The target is a DUF4325 domain-containing protein from Gammaproteobacteria.

Target sequence: MKISIAVDFSKYPAGRFPEDGPYNGTKFREEVLAPRLRELGESEYLEVTLDGVAGVGSSFLEEAFGGLVRSGILPKEFLEERLIVSAEDDPLRDFARLAKKYIEEATAPTPPHEPAWTPSP

Starting binder: HKILTEDEVYDLMDRFKEQYSDLYKENGRIFELDYLENGNGFLVTFMSGNEYEVFLDEDGELIVRKADELQ

Co-folded model of the target and the binder:
């Protein structure tokens, strides 16, 4: 499955929150990313291309992708494996790598006391 | 402060590219976009590293000015 930010969202993604502007990272995360990830099949990947955007902000990428990890709606390991951010050319390739880094660096919510059920030996 | 609407974002940026094509020739393509703190436009960072404030005034006129430099 493939999403184009430029086609499916905006050529001008920027900012984090609705208070910043209309094509913000919270809106993209909640209205585009999350629904598509929940619909993925067992062996399916979601690719998000930055190609075609006229520009993009690091705060947008951090809120959309780092925020996805922090929301806890899906396991961090699932996101690291199944969510791919891509671009064909620089400078957008640098932003694609940055988005992946935001996923890797974000902290998922910690489940309370869940490891206590794990069997010993 | 005024937050841009969806239509205003496209109007602003399309007009910027059309009216200020010489900045693209001098600076390359846009590298990064961020909303201005007052919400009426963008801080545009070009591949050159040069930054411009790009916004609409009260009359809807396009205003472009070089951003203050922070070193």
């Amino acid at each position: 499955m493939k999403i184009s930010i430029a086609v499916d969202f905006s050529k001008y993604p920027a900012g984090r929150f609705p208070e910043d502007g209309p094509y913000n990272g919270t809106k993209f995360r909640e209205e585009v990313l999350a629904p598509r990830l929940r619909e993925l099949g067992e062996s399916e990947y979601l690719e998000v291309t930055l190609d075609g955007v006229a520009g993009v902000g690091s705060s947008f990428l951090e809120e959309a992708f780092g925020g996805l990890v922090r929301s806890g709606i899906l396991p961090k390991e699932f996101l690291e494996e199944r969510l791919i951010v891509s671009a064909e050319d620089d400078p957008l390739r640098d932003f694609a790598r940055l988005a992946k880094k935001y996923i890797e660096e974000a902290t998922a919510p910690t489940p309370p006391h869940e490891p206590a059920w794990t069997p010993s030996p | 402060h005024k937050i841009l609407t969806e239509d205003e974002v496209y109007d602003l940026m399309d007009r910027f590219k059309e009216q200020y094509s010489d900045l693209y020739k001098e600076n390359g393509r846009i590298f990064e976009l961020d909303y201005l703190e007052n919400g009426n436009g963008f801080l545009v960072t070009f591949m050159s590293g040069n930054e411009y404030e790009v916004f609409l005034d009260e009359d809807g006129e396009l205003i472009v000015r070089k951003a203050d430099e922070l070193q």

Every structure and every effect on binding described here came from computation, not experiment.

The first round put asparagine in place of the binder's Asp14, histidine in place of Phe31 and arginine in place of Phe42. Predicted binding was far weaker, and the substitutions were dropped. Asp14 had hydrogen-bonded to the target's Tyr12, while the two strand phenylalanines had covered its Pro91, Phe95 and Ala14. Polar replacements plausibly suited those nonpolar surfaces poorly, but the variant could not be placed reliably.

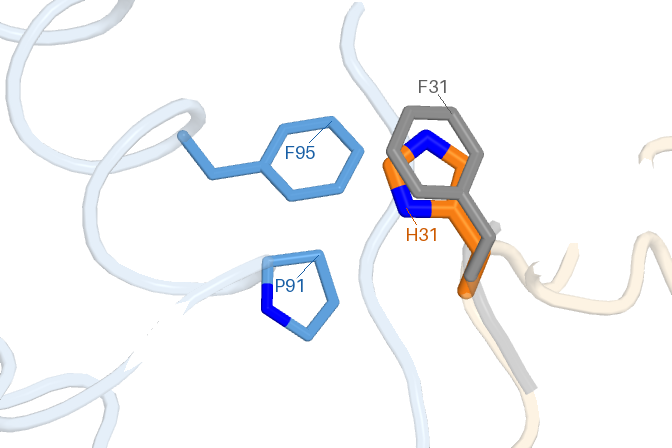
Histidine (orange) in place of Phe31 (gray), overlaid on the parent's pose beside target Pro91 and Phe95 (blue). Each close-up shows one of several predicted models, with close polar atoms joined by dashes; some don't hold up in repeat predictions, and the text doesn't count them.

Next came arginine in place of both Glu6 and Glu32, asparagine in place of Phe31 and glutamine in place of Leu33. By the model's reckoning, this binder was far weaker than the parent, the best design so far. Its position on the target was uncertain. Three substitutions fell in the first strand, where Glu32 had hydrogen-bonded to target Ser58 and Leu33 had lain against target Tyr12 and Gly55, pairing backbones with Val56.

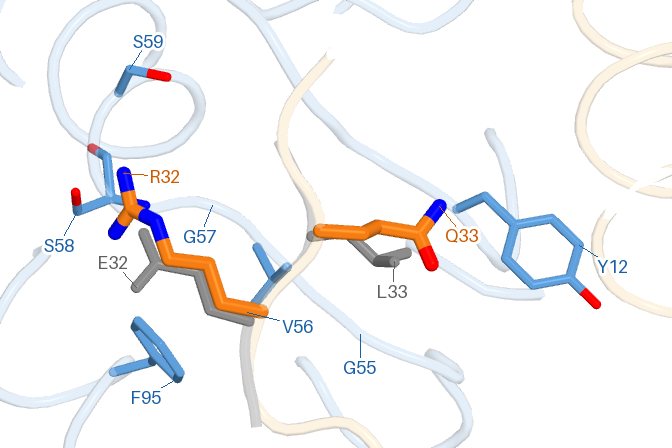
Arginine in place of Glu32 and glutamine in place of Leu33, overlaid on the parent's pose near target Tyr12 and Ser58.

With methionine in place of Ile3 and glutamate in place of Asp14, the computed verdict was improved binding, and this became the parent. Met3, in a loop, kept contact with target Glu19. Glu14, on the first helix, retained the hydrogen bond to target Tyr12 and added a salt bridge to Lys11, perhaps through its longer reach.

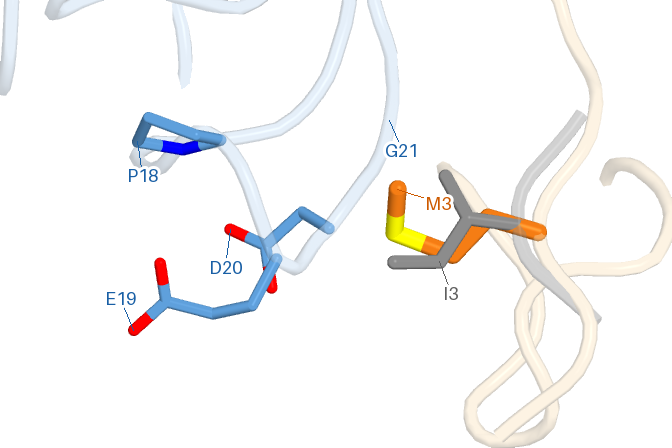
Methionine in place of Ile3, near target Glu19 and Gly21.

For aspartate in place of Tyr10, glutamate in place of Asp22, leucine in place of Phe31 and proline in place of Glu37, the model expected binding to rise, and all four were kept. Asp10 traded the tyrosine's broad contacts with target Ser10, Lys11 and Tyr12 for a hydrogen bond to Tyr23. Leu31 still covered target Pro91 and Phe95 and gained a backbone bond to Val56, while Arg29 reached target Ala54 and Leu92. Glu14 lost both polar contacts, and Glu22 and Pro37 lay outside the interface. No single substitution could be credited.

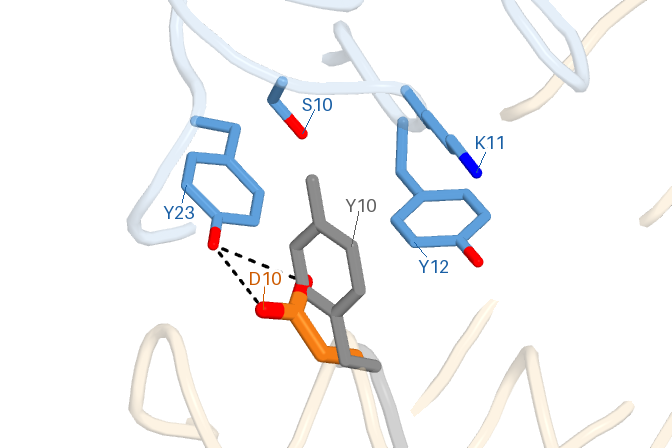
Aspartate in place of Tyr10, with target Ser10, Lys11, Tyr12 and Tyr23.

Incorporating glutamate in place of Lys17, isoleucine in place of Glu32 and tyrosine in place of Phe55 left predicted affinity about the same, so the parent stayed. Ile32 could not reproduce the hydrogen bonds to target Ser58, suggesting that they were dispensable or offset by the binder's Ile30 settling against target Ala54. Glu17 only grazed the target, and Tyr55 made no lasting contact.

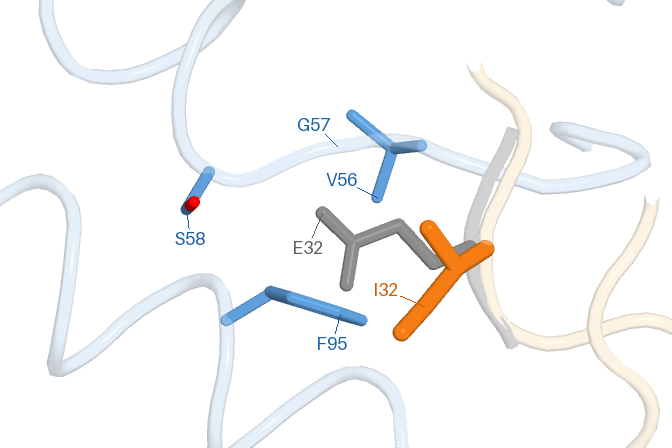
Isoleucine in place of Glu32, near target Ser58 and Phe95.

Carrying alanine in place of Leu4 and lysine in place of Asp10, the binder was predicted to attach less firmly. Position 4 hardly met the target either way. Lysine, unable to accept a hydrogen bond, lost the one to target Tyr23, and the salt bridge from the binder's Glu6 to target Lys27 also went. The charge reversal seemed the likelier cause.

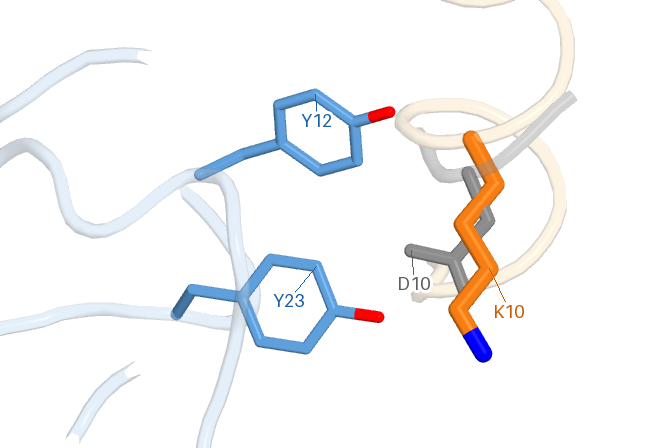
Lysine in place of Asp10, beside target Tyr12 and Tyr23.

Round seven put glutamate in place of Lys25, arginine in place of Asn38 and phenylalanine in place of Leu56. The model rated it about level with the parent, which was retained. None of these binder positions engaged the target consistently, before or after.

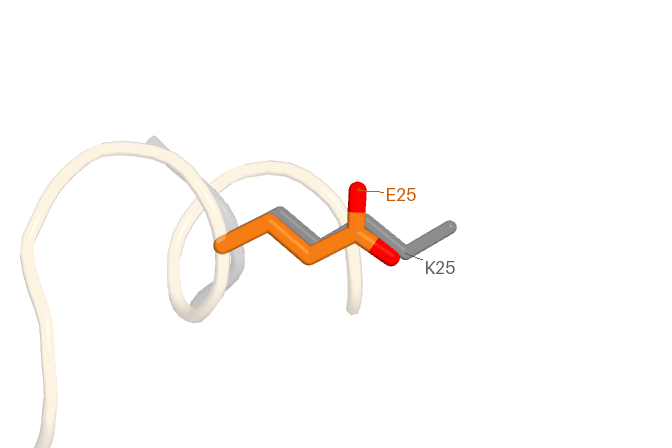
Glutamate in place of Lys25, with no target residue close enough to draw.

The modelled verdict on histidine in place of Lys2, arginine in place of Asn38 and serine in place of Asn40 was improved binding, making this the parent. Arg38 merely brushed target Glu19 and Asp20, and the other two made no firm contact. Between positions 38 and 40, however, Gly39 gained a backbone hydrogen bond to target Asp20, although Leu31 lost its own to Val56. The loop may have settled differently; Arg38 had brought no gain in the previous combination.

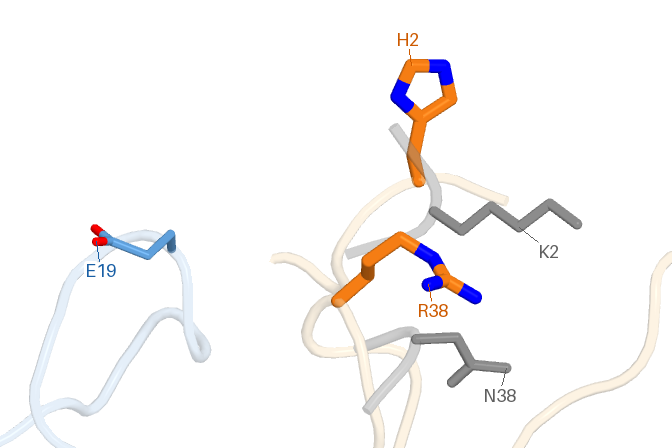
Arginine in place of Asn38 and histidine in place of Lys2, with target Glu19.

For tyrosine in place of Glu14 and leucine in place of Arg29, binding was expected to fall. Glu14 had become peripheral, but Arg29 had reached from its loop to hydrogen-bond with the backbone of target Val53 and Ala54 and rest on Pro91 and Leu92. Neither replacement engaged the target, and the binder's Phe42 left target Ala14. Any of these losses might have contributed.

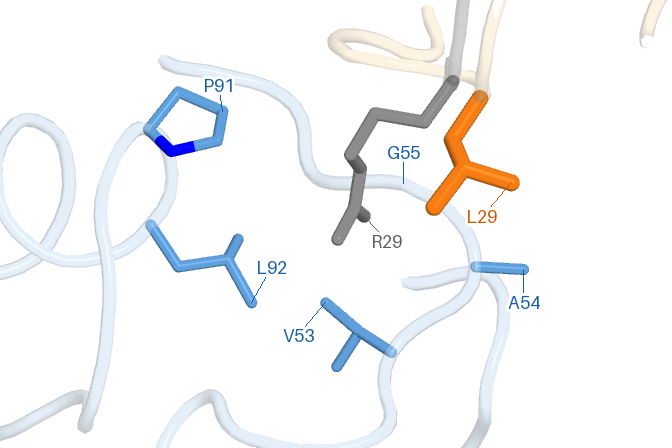
Leucine in place of Arg29, near target Val53, Ala54, Pro91 and Leu92.

Incorporating isoleucine in place of Met3, lysine in place of Glu14 and phenylalanine in place of Leu33 sharply reduced predicted affinity. Ile3 still met target Glu19, and Lys14 stayed marginal. Phe33 kept the leucine's packing partners and added target Ala54, but lost the backbone bond to Val56. The binder's Tyr35 and Gly39 lost hydrogen bonds too, as though the bulkier ring had displaced the strand and the loop beyond it.

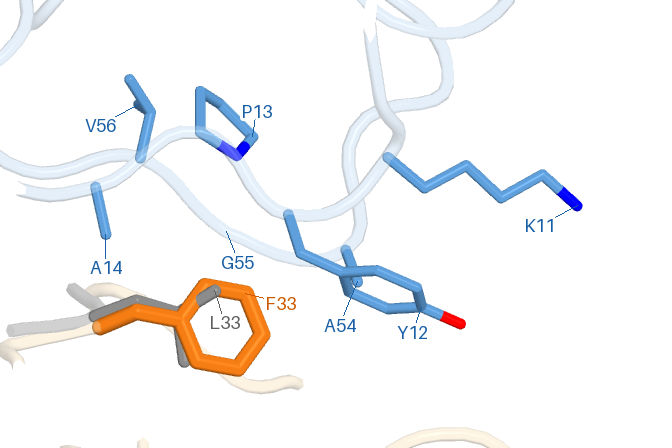
Phenylalanine in place of Leu33, among target Tyr12, Ala54, Gly55 and Val56.

With glutamate in place of Lys17, isoleucine in place of Glu32 and leucine in place of Met47, the binder was predicted to hold about as firmly, and the parent was kept. Leu47 covered target Pro91 as methionine had, a conservative nonpolar exchange. Ile32 swapped the bonds to target Ser58 for contact with Phe95, and Leu31 regained its backbone bond to target Val56.

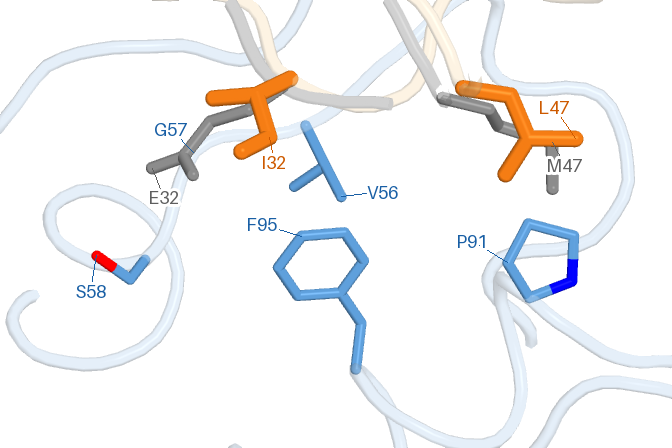
Isoleucine in place of Glu32 and leucine in place of Met47, near target Ser58, Pro91 and Phe95.

Glutamate in place of Lys17 and isoleucine in place of Glu32, by themselves, also matched the parent in the model without displacing it. Glu17 now hydrogen-bonded to target Tyr12, and the bond from Leu31 to target Val56 returned, perhaps balancing the loss at Ser58. By comparison, the previous round's Leu47 had made little difference.

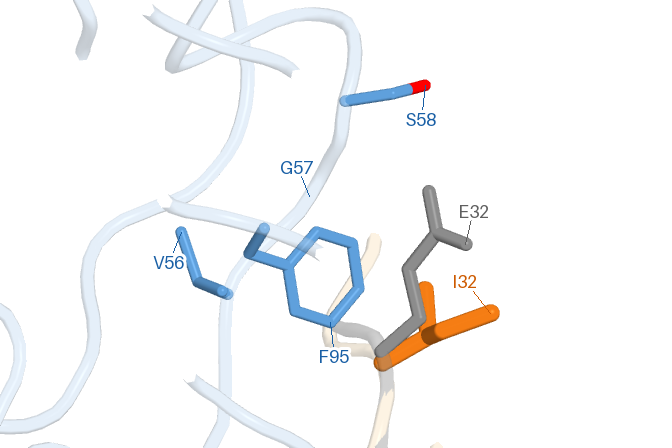
Isoleucine in place of Glu32, beside target Val56, Gly57 and Ser58.

The computed verdict on proline in place of Leu33, valine in place of Asp34 and methionine in place of Gly39 was greatly reduced binding. No trustworthy arrangement emerged. Proline lacks an amide hydrogen and disrupts strands, so it probably spoiled the pairing with target Val56, though the loop glycine bonded to target Asp20 was lost as well.

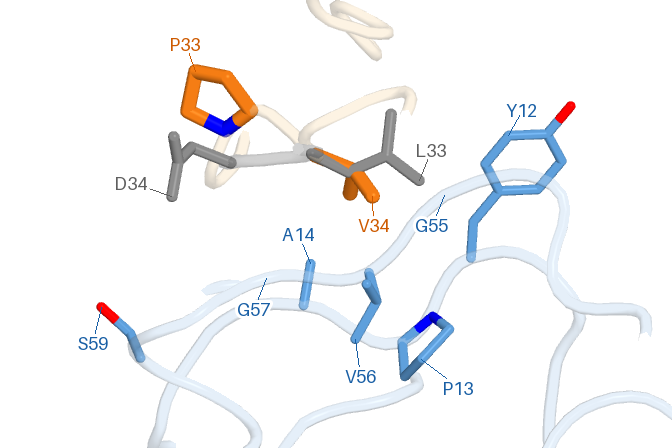
Proline in place of Leu33 and valine in place of Asp34, near target Tyr12, Val56 and Ser59.

For tryptophan in place of Met3, isoleucine in place of Arg29, tyrosine in place of Glu32 and lysine in place of Gly39, the model expected binding to fall steeply. Trp3 left target Glu19 and Gly21, Ile29 kept only target Pro91, and Tyr32 exchanged target Ser58 for Phe95. Lys39 lost the bond to target Asp20, possibly because that loop needed glycine's flexibility.

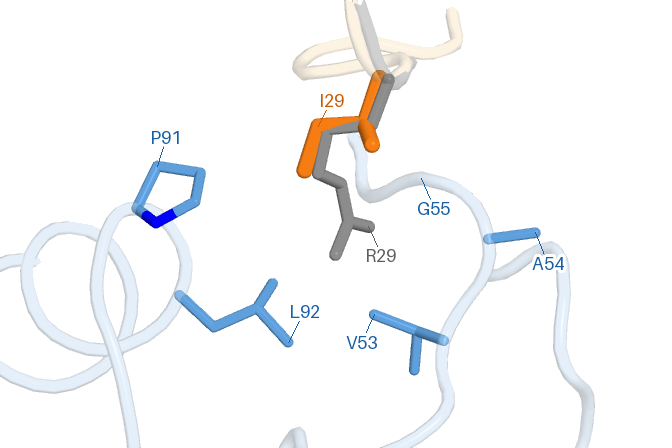
Isoleucine in place of Arg29, near target Ala54, Pro91 and Leu92.

Incorporating asparagine in place of Asp10, lysine in place of Arg29 and isoleucine in place of Glu32 scarcely altered predicted affinity, and the parent stood. Asn10 preserved the hydrogen bond to target Tyr23, suggesting that a negative charge was unnecessary there. Lys29 lost all of the arginine's contacts and Ile32 those with target Ser58, while Leu31 regained target Val56. Arg29's network thus looked less essential than its extent implied.

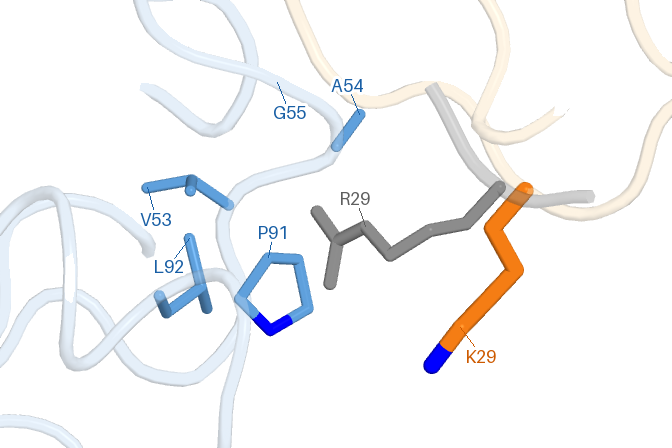
Lysine in place of Arg29, near target Val53, Ala54 and Pro91.

Carrying glutamate in place of Asp11 and isoleucine in place of Glu32, the binder was expected to attach with similar firmness, and neither was adopted. Binder position 11 stayed clear of the target, and Ile32 leaned on target Phe95. Leu31 again bonded to target Val56, while Phe42 left target Ala14 at no evident net cost.

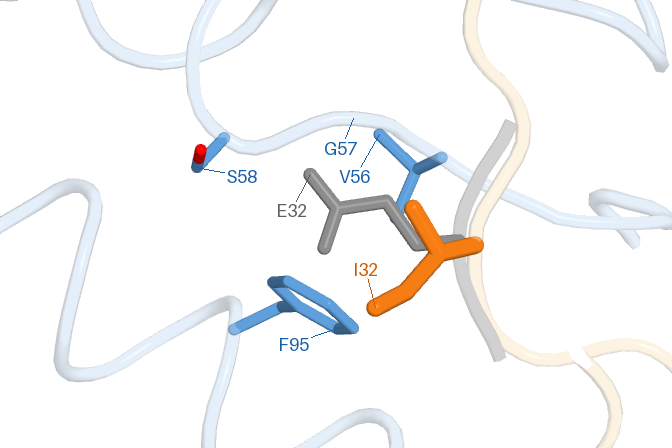
Isoleucine in place of Glu32, with target Gly57, Ser58 and Phe95.

By the model's reckoning, tryptophan in place of Leu4, tyrosine in place of Asp34 and histidine in place of Gly39 made a far weaker binder. Trp4 gained packing against target Pro22, and Tyr34 remained marginal, but His39 lost the bond to target Asp20. The binder's Met3, Leu31 and Phe42 each shed a contact, hinting at a wider shift.

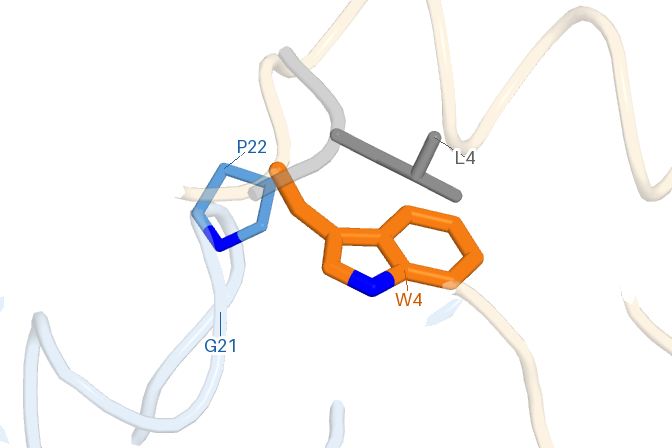
Tryptophan in place of Leu4, beside target Gly21 and Pro22.

With phenylalanine in place of both Met13 and Arg29, histidine in place of Leu33 and alanine in place of Met47, predicted binding was greatly reduced. Phe13 still met target Tyr12, but Phe29 kept only target Pro91, which Ala47 was too short to reach. His33 touched target Tyr12, Pro13 and Gly55 without the backbone bond to Val56, again suggesting that a ring fitted poorly there.

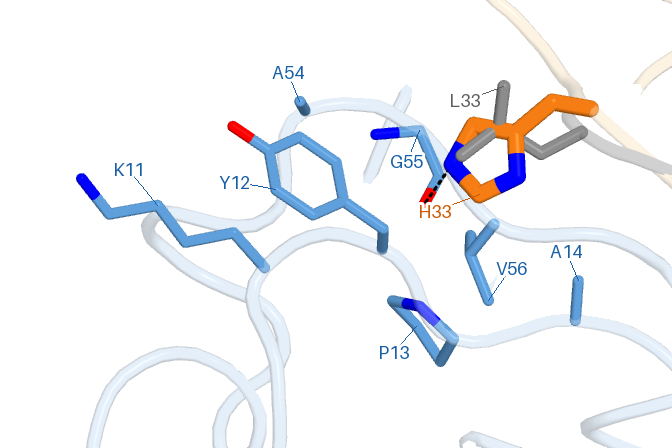
Histidine in place of Leu33, among target Tyr12, Pro13, Gly55 and Val56.

For glutamate in place of Val9, tryptophan in place of Glu14, serine in place of Leu33 and isoleucine in place of Phe42, the model expected a large fall in binding. Glu9 and Ser33 both lost target Tyr12, and Ser33 also lost the pairing with Val56. Ile42 missed target Ala14, and Trp14 found no partner. Stripping nonpolar cover from the target's Tyr12 was a plausible cause.

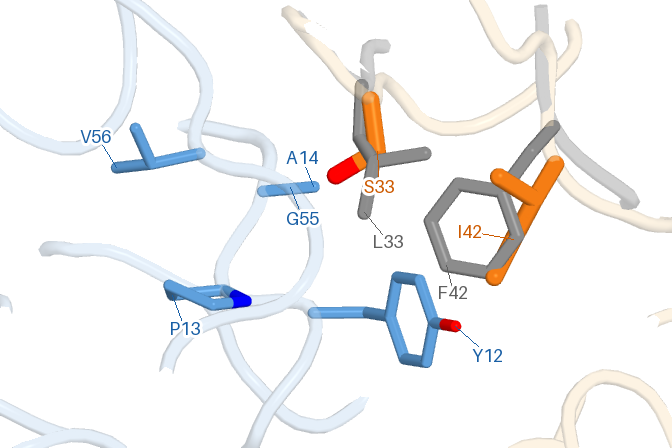
Serine in place of Leu33 and isoleucine in place of Phe42, near target Tyr12, Ala14 and Val56.

The best design was therefore that of round eight, which also carried the substitutions of rounds three and four. Its interface was modelled with confidence, and its predicted binding was far better than the starting binder's.

Final sequence: HHMLTEDEVDDLMERFKEQYSELYKENGRILELDYLPRGSGFLVTFMSGNEYEVFLDEDGELIVRKADELQ

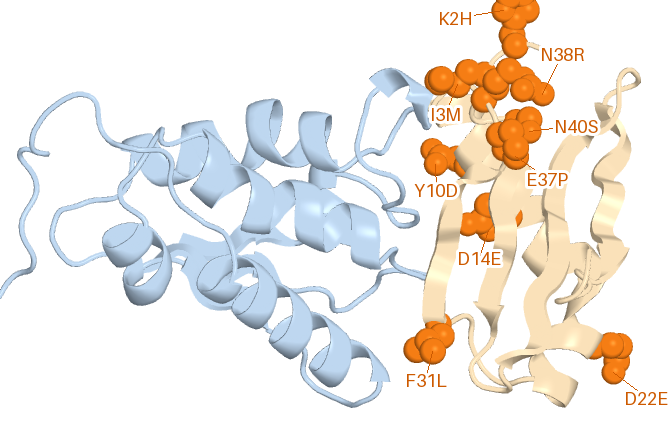
The final complex, with the target pale blue, the binder pale orange and side chains differing from the start as orange spheres.

For this target, the predictions favored a binder strand paired with target Val56, with leucine at 33 against target Tyr12 and Gly55, and glycine at 39 bonded to target Asp20. Every variant replacing either fared far worse, although always alongside other substitutions. Tyr35, never varied, spanned target Ala14, Gly15 and Asp20 through Tyr23.

The favored helix offered nonpolar Val9 and Met13 to target Tyr12, Glu6 to target Lys27, and a small hydrogen-bonding residue at 10, aspartate or asparagine, to target Tyr23. Around target Pro91 and Phe95, the predictions supported leucine at 31 and methionine or leucine at 47. Position 32 accepted glutamate or isoleucine, and 29 arginine or lysine. The choices to avoid, as far as these combined substitutions showed, were rings, proline or polar residues at 33, bulky side chains at 39, polar residues at 31, nonpolar ones at 29 and lysine at 10.